The target is a helix-turn-helix protein from Eubacteriales.

Target sequence: MTFPDRLHHLRTAQKITIPQLSIKVGIHENTLRLYERGKADPRSFILCCLADYFHVTTDYLLGRSDKKC

Starting nanobody, numbered sequentially along the chain: QVQLQESGGGLVQAGGSLRLSCAASGRTIENYAMGWFRQAPGKEREFVAAIFGTNGYTYDADSVKGRFAISRDNAKNTVYLQMNSLKPEDTAVYYCAASEGVSEPDTPESYSYWGQGTQVTVSS

The predicted pose of the binder on its target:
């Protein structure tokens, strides 16, 4: 499972929409949509911000590990 | 529509400290991405620091990391830049910027609203 799929699954597991996630993390809605579609890659500090928000490791978010913590 | 007004600039000795303020009006900035940028004469505008998200995630430029800290006071609708251990190379006009969300918080084009700037001069 790759970063676009993991981001999508983490967001939908919280039952929140893209606009709601955008408010929480301060990243534009269109950018988050591109991330979930695999059309843009987040820079490292964005990846860390998302990992912190979802309480997961960056390795999990990138698909390098199946361990969330 | 958001209006931004910077204050707190001035002349300070190297090694000194200043705190810049950016007062926002028109809308509450709680959900806005807020950034500080600076521009020295003859140079391009440079990213300094940003604060974004409801939890107030911060990102600092490498050139100021450990010396500057961005913060936000939602009750006062104000963003701050605490500047410590100032160096002559920190001399610039400092600009506050805001956007309802960013693609890249360190990129000026991500921000829709800008203040007029405040001058910071650091003497050796």
């Amino acid at each position: 499972m790759t970063f676009p799929d993991r981001l999508h699954h983490l967001r939908t597991a919280q039952k929140i929409t893209i606009p709601q996630l955008s408010i929480k993390v301060g990243i534009h809605e269109n950018t988050l949509r591109l991330y979930e579609r695999g059309k843009a890659d987040p820079r490292s500090f964005i990846l860390c911000c998302l990992a912190d928000y979802f309480h997961v490791t960056t390795d999990y978010l990138l698909g390098r590990s199946d361990k969330k913590c | 529509q958001v209006q931004l007004q910077e204050s707190g600039g001035g002349l300070v000795q190297a090694g000194g400290s200043l705190r810049l303020s950016c007062a926002a009006s028109g809308r509450t900035i709680e959900n806005y991405a807020m950034g500080w940028f600076r521009q020295a004469p003859g140079k391009e505008r440079e990213f300094v620091a940003a604060i974004f998200g409801t939890n107030g995630y911060t990102y600092d430029a490498d050139s100021v990391k450990g010396r500057f800290a961005i913060s936000r006071d939602n009750a006062k609708n104000t963003v701050y830049l605490q500047m410590n251990s100032l160096k002559p190379e920190d001399t610039a006009v400092y600009y506050c910027a805001a956007s309802e969300g960013v693609s890249e918080p360190d990129t000026p084009e991500s921000y829709s609203y800008w203040g007029q700037g405040t001058q910071v001069t650091v003497s050796s």

All structures and changes in binding described here are computed predictions, not laboratory measurements.

## Valine in CDR3

Problem: What does P105→V do in the binder's CDR3 loop?

Solution: It is predicted to be neutral, so the starting sequence remains the working design. Valine rests against target F45 as proline does, suggesting that either small nonpolar side chain suits this spot. Binder S103 loses its hydrogen bond to target T31 at no evident net cost.

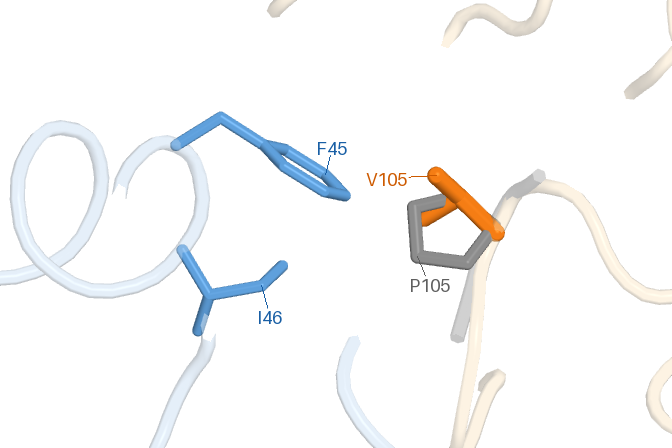
P105→V beside target F45 and I46, with the old side chain gray, the new one orange and target residues blue. Throughout, dashed lines are the polar contacts of just the one model drawn; the description keeps to bonds found in a majority of the models.

## Asparagine in CDR2

Problem: How does the binder fare with Y57→N?

Solution: This variant ranks higher and becomes the working design. Asparagine keeps tyrosine's contact with target C49 and adds a hydrogen bond to the backbone of target V25. Binder F52 now reaches C49 too, while binder T54 and N55 gain backbone hydrogen bonds with target I23 and K24, respectively. The smaller side chain may let CDR2 settle closer.

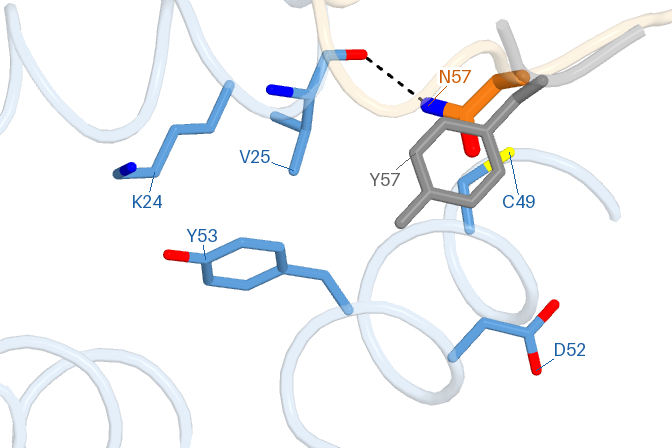
Y57→N with target V25, C49 and D52.

## Moving charge in CDR3

Problem: What follows from combining E104→T, P105→E and D106→S?

Solution: The result is a far poorer predicted binder and is dropped. In the working design, binder E104 and D106 form salt bridges with target R43, and P105 lies against target F45. The variant cannot be placed reliably, plausibly because it removes both acids and puts a charge beside a nonpolar ring.

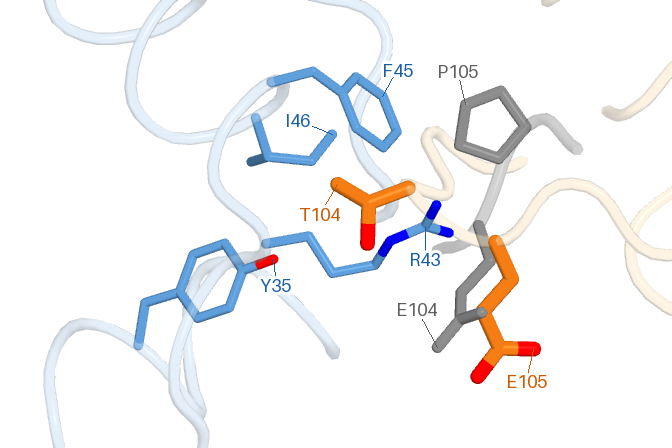
E104→T and P105→E laid onto the working design's pose, near target R43 and F45.

## Tryptophan, glutamate and glutamine

Problem: Do F52→W, N55→E and D106→Q help or hurt the binder?

Solution: They are expected to hurt greatly and are not kept. Beforehand, F52 touches target G26, F45 and C49, N55 shares a backbone hydrogen bond with target K24, and D106 pairs with target R43. Afterward, no dependable arrangement emerges. Crowding by tryptophan or loss of the salt bridge could each contribute.

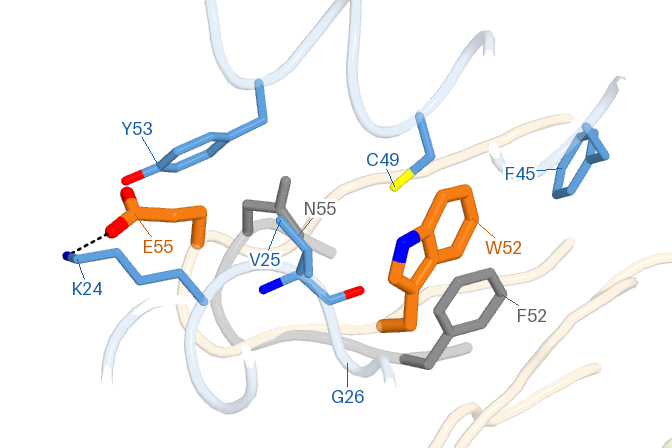
F52→W and N55→E with target K24, F45 and C49.

## Proline in CDR2

Problem: What happens with G53→P in the binder?

Solution: It ranks far lower, so glycine stays. G53 only grazes target residues I23 through G26, and the proline variant's position on the target is uncertain. Proline adds bulk and restricts the backbone, so the loop probably needs glycine's small size or conformational freedom.

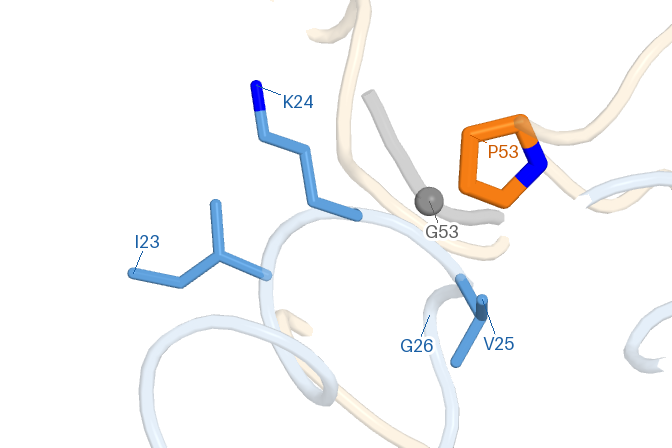
G53→P alongside target I23, K24, V25 and G26.

## Threonine in CDR3

Problem: How does the binder respond to G101→T?

Solution: The substitution is predicted to be deleterious and is set aside. Glycine lightly brushes target G26 and H28, whereas threonine sits against G26. The contacts do not explain the decline, though a branched side chain might strain the loop.

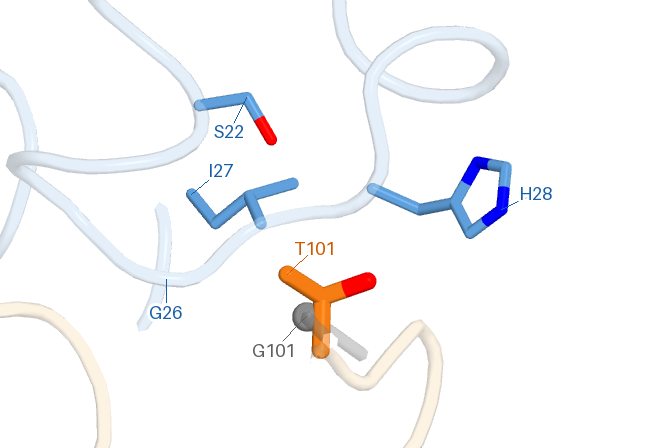
G101→T near target G26, I27 and H28.

## Serine and aspartate

Problem: What is the effect of T54→S in CDR2 with S103→D in CDR3?

Solution: The pair ranks lower, leaving the working design unchanged. Serine preserves threonine's contacts with target I23 and K24 and adds a hydrogen bond to the I23 backbone. Aspartate keeps the hydrogen bond to target T31 and presses against it and target H28. However, binder V102 loses its backbone hydrogen bond with H28, which may outweigh these gains.

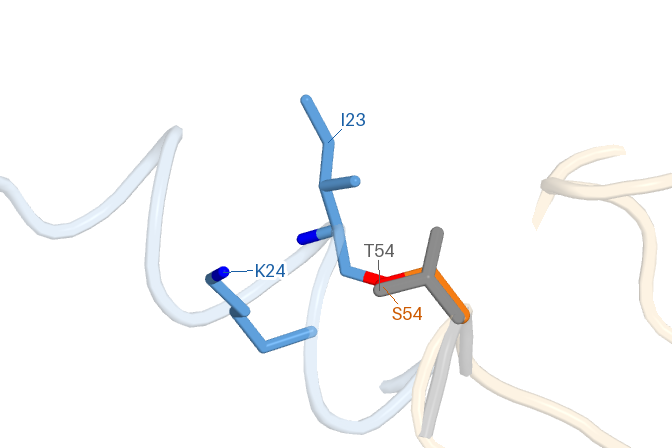
T54→S next to target I23 and K24.

## Two isoleucines and an arginine

Problem: How do F52→I, T54→I and N55→R work together in CDR2?

Solution: They give a better predicted binder, and all three are carried forward. I52 retains contact with target F45 and C49 but leaves G26. I54 gives up target I23 and leans on K24, keeping its backbone hydrogen bond there. R55 exchanges the backbone bond with target K24 for hydrogen bonds to target H55 and the backbone of target D52, probably thanks to arginine's reach.

Elsewhere, binder N57 switches its hydrogen bond from target V25 to D52 and meets target F45, while N31 in CDR1 touches target I23. No single substitution can be credited from this comparison.

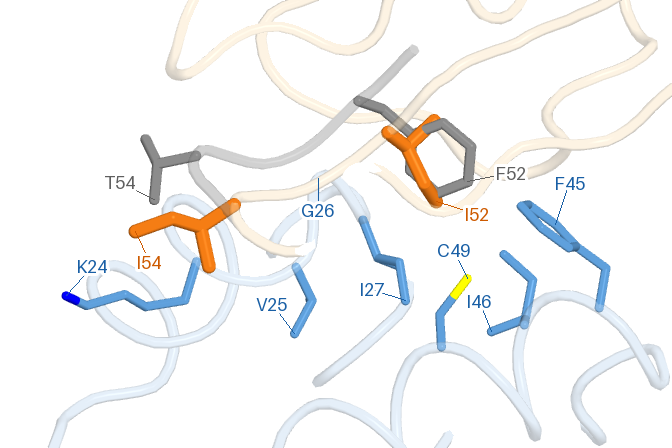
F52→I and T54→I with target K24, F45 and C49.

## A tyrosine in each loop

Problem: What comes of R55→Y and V102→Y in the binder?

Solution: The combination is predicted to be strongly deleterious and is discarded. R55 normally bonds to target D52 and H55, and V102 pairs its backbone with target G26 and H28. With the tyrosines, the modelled complex is too uncertain to read. A large ring may obstruct that backbone pairing, though losing arginine could also matter.

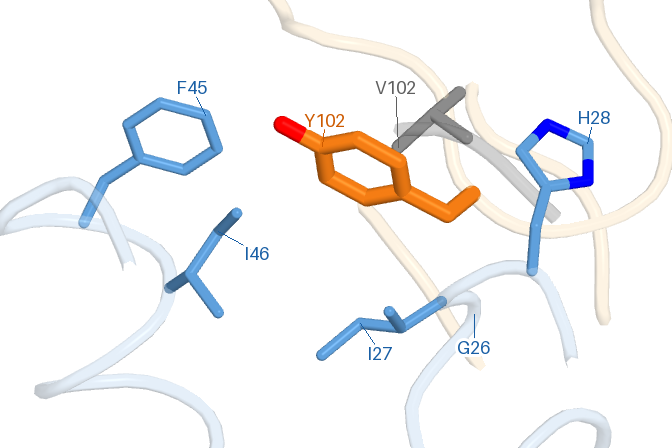
V102→Y near target G26, H28 and F45.

## Exchanging polar and nonpolar groups

Problem: Where does a binder with I52→T and R55→F rank?

Solution: It ranks far lower, and neither substitution is kept. T52 hydrogen-bonds to the backbone of target V25 but loses isoleucine's contacts with target F45 and C49. F55 lies against target D52 and Y53 and makes a backbone bond with target K24, replacing arginine's hydrogen bonds. The new interactions apparently cannot make up for the lost nonpolar cover and polar reach.

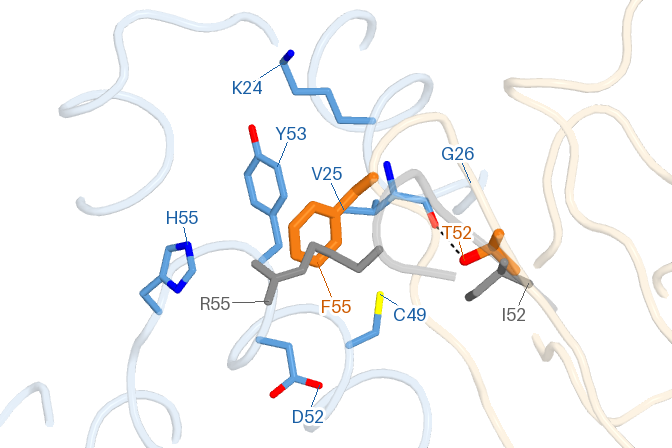
I52→T and R55→F with target V25, C49, D52 and Y53.

## Across CDR1 and CDR2

Problem: What do N31→K, I52→L and N57→Y do to the binder?

Solution: Together they are expected to hurt badly, so the working design stands. K31 touches target I23 as asparagine does. L52 keeps target F45 but loses C49. Y57 spreads over target V25, C49, D52 and Y53, bonding to the Y53 backbone instead of D52, and binder R55 also loses its bond to D52. The ring may displace the loop, consistent with the earlier preference for asparagine here.

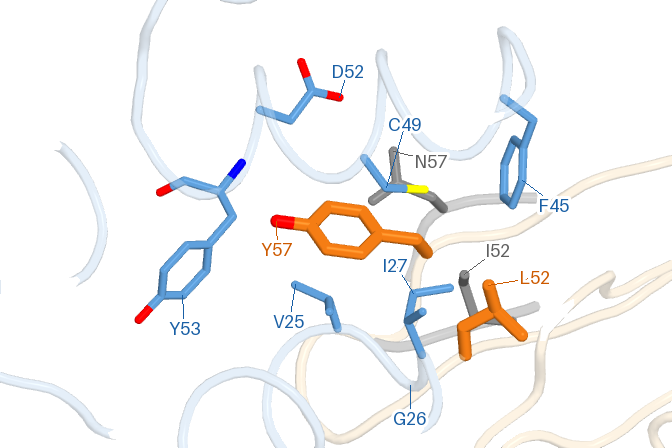
N57→Y and I52→L with target F45, C49, D52 and Y53.

## Methionine, histidine and threonine

Problem: How does the binder fare with I54→M, R55→H and G101→T?

Solution: This is a poorer predicted binder and is not adopted. M54 keeps the contacts with target K24 and adds target Y53. The new histidine rests on target D52 and Y53 without arginine's hydrogen bonds. T101 meets target I23, G26 and I27, while binder N31 loses I23. G101→T already ranks lower alone, so it may share responsibility with the missing bonds.

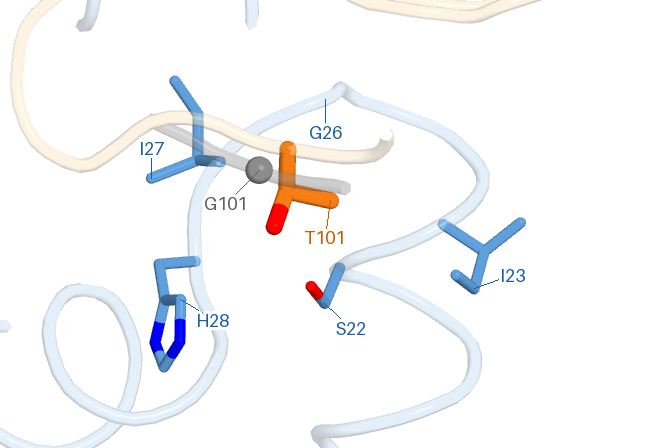
G101→T beside target I23, G26 and I27.

## Tryptophan at position 59

Problem: What difference does Y59→W make in CDR2?

Solution: The variant ranks about the same, and tyrosine is retained. Both rings lie against target F45. Tyrosine hydrogen-bonds to target R43, whereas tryptophan packs against it, which appears to be an even trade.

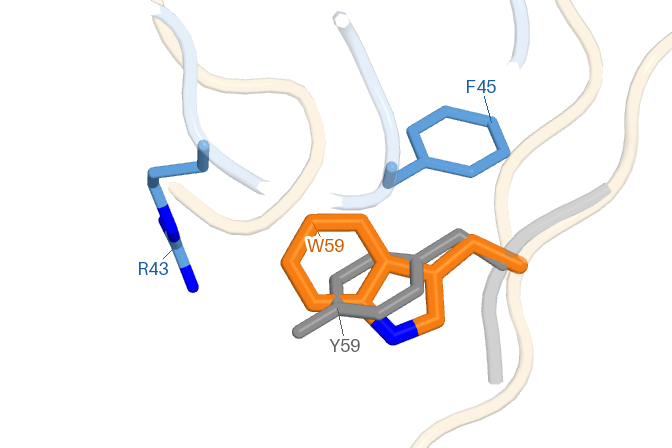
Y59→W with target R43 and F45.

## Neighbors in CDR2

Problem: What happens when the binder takes both T58→Y and Y59→L?

Solution: The pair is predicted to be beneficial and joins the working design. Position 58 only skims target F45 with either side chain. L59 stays against F45 but gives up the hydrogen bond to target R43, and binder R55 gains packing against target H55. Leucine may fit this nonpolar surface better, but the contacts do not clearly account for the gain or separate the two substitutions.

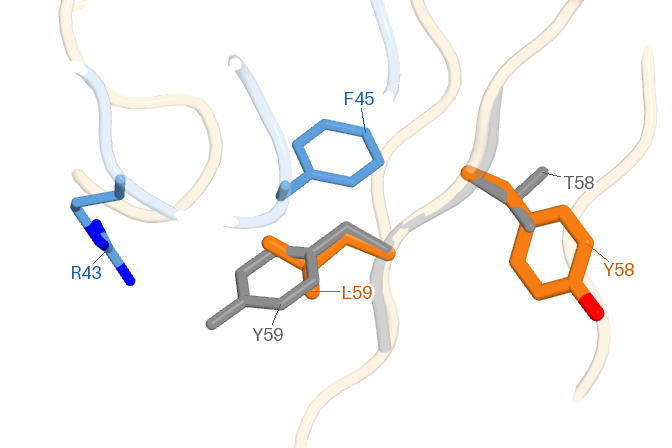
Y59→L and T58→Y near target R43 and F45.

## Larger nonpolar side chains

Problem: How do Y58→W and P105→L affect the binder?

Solution: They make it a much poorer predicted binder, and both are dropped. W58, like tyrosine, hardly reaches target F45. L105 keeps proline's contact with F45 and adds target I46, while binder E104 gains packing on target R43. These contacts leave the decline unexplained. Since valine is tolerated at 105, excess bulk at either site seems likelier than a strict need for proline.

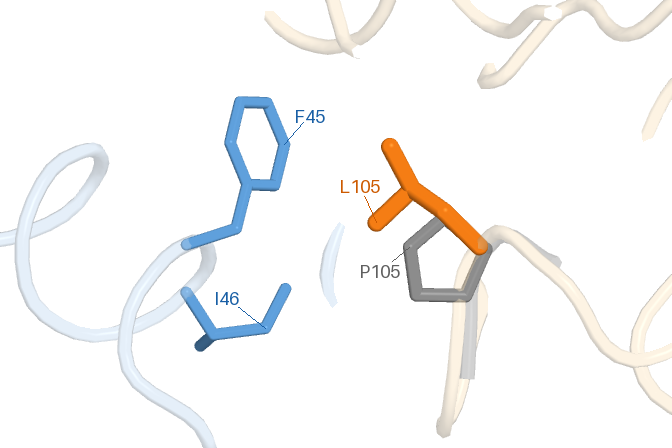
P105→L beside target F45 and I46.

## Phenylalanine at position 52

Problem: What does I52→F, restoring the binder's original residue, do now?

Solution: It is expected to hurt severely, so isoleucine remains. Phenylalanine still touches target F45 and C49 and regains G26. However, binder N57 loses both its contact with F45 and its hydrogen bond to target D52, and binder R55 no longer packs on target H55. This single substitution suggests that isoleucine's compact shape lets its present neighbors reach the target.

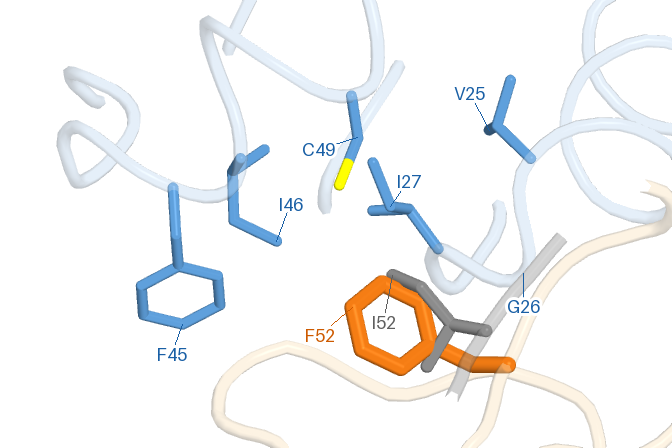
I52→F with target G26, F45 and C49.

## Glycine and glutamine

Problem: What results from I52→G with D106→Q in the binder?

Solution: The variant ranks far lower and is set aside. Glycine removes the side chain that covers target F45 and C49, and glutamine removes a charge that pairs with target R43. No trustworthy placement is found, and either loss could be responsible.

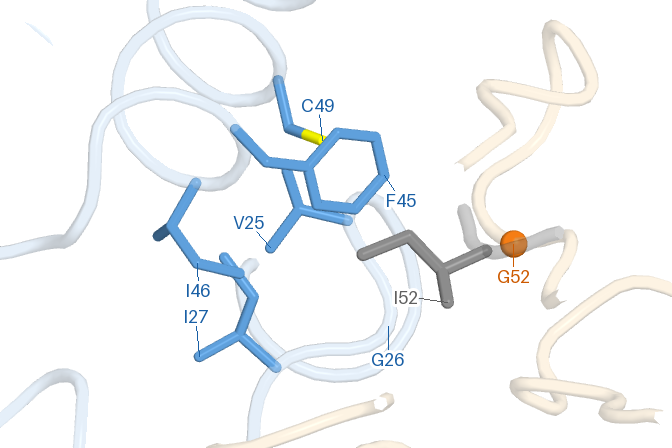
I52→G laid onto the working design's pose, near target F45 and C49.

## Leucine, aspartate and threonine

Problem: How does the binder respond to G53→L, S103→D and D106→T?

Solution: The set is predicted to be highly deleterious and is not carried forward. In the working design, G53 lies close to target K24 through G26, S103 hydrogen-bonds to target T31, and D106 pairs with target R43. The variant's contacts cannot be assigned with confidence. Crowding at 53 and a missing salt bridge are both plausible causes, and the new aspartate may contribute.

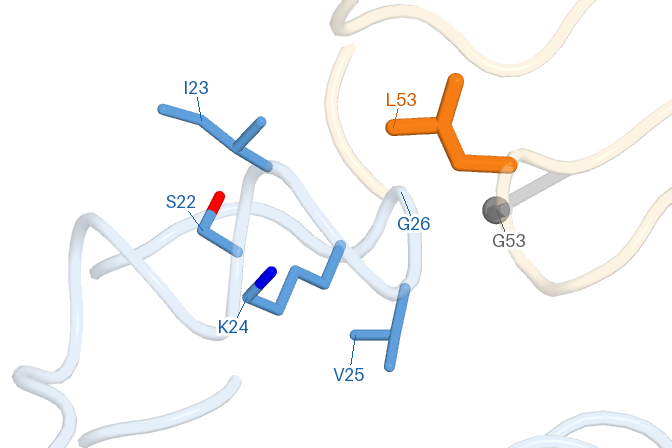
G53→L alongside target K24, V25 and G26.

## What the predictions favor

The best design overall carries F52→I, T54→I, N55→R, Y57→N, T58→Y and Y59→L. It ranks far higher than the starting nanobody, and its interface is predicted with confidence.

Final sequence: QVQLQESGGGLVQAGGSLRLSCAASGRTIENYAMGWFRQAPGKEREFVAAIIGIRGNYLDADSVKGRFAISRDNAKNTVYLQMNSLKPEDTAVYYCAASEGVSEPDTPESYSYWGQGTQVTVSS

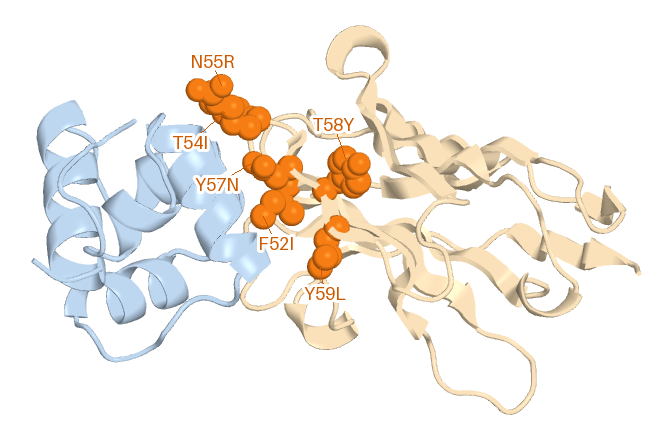
The whole final complex, with the target pale blue, the binder pale orange and side chains that differ from the start as orange spheres.

The predictions favor moderately sized nonpolar side chains around target F45 and C49. Binder I52 covers both, while L59 and P105 add contact with F45. Beside this patch they favor polar groups of suitable length: a short asparagine at binder position 57 bonding to target D52, and a long arginine at 55 reaching target H55. Binder I54 rests on target K24 and Y53, and binder N31 on target I23. The residues at 54, 55, 58 and 59 arrive in combinations, so their individual worth is uncertain.

In CDR3, the favored pattern is the original one. Binder V102 pairs its backbone with target G26 and H28, S103 hydrogen-bonds to target T31, and the acidic E104 and D106 form salt bridges with target R43. Every variant lacking D106 ranks far lower, although each carries other substitutions too.

The predictions argue against replacing the binder's glycines at 53 and 101, removing its CDR3 acids, or returning aromatic rings to 52 and 57. Extra contact alone is a poor guide on this target, especially when it costs neighboring residues their hydrogen bonds.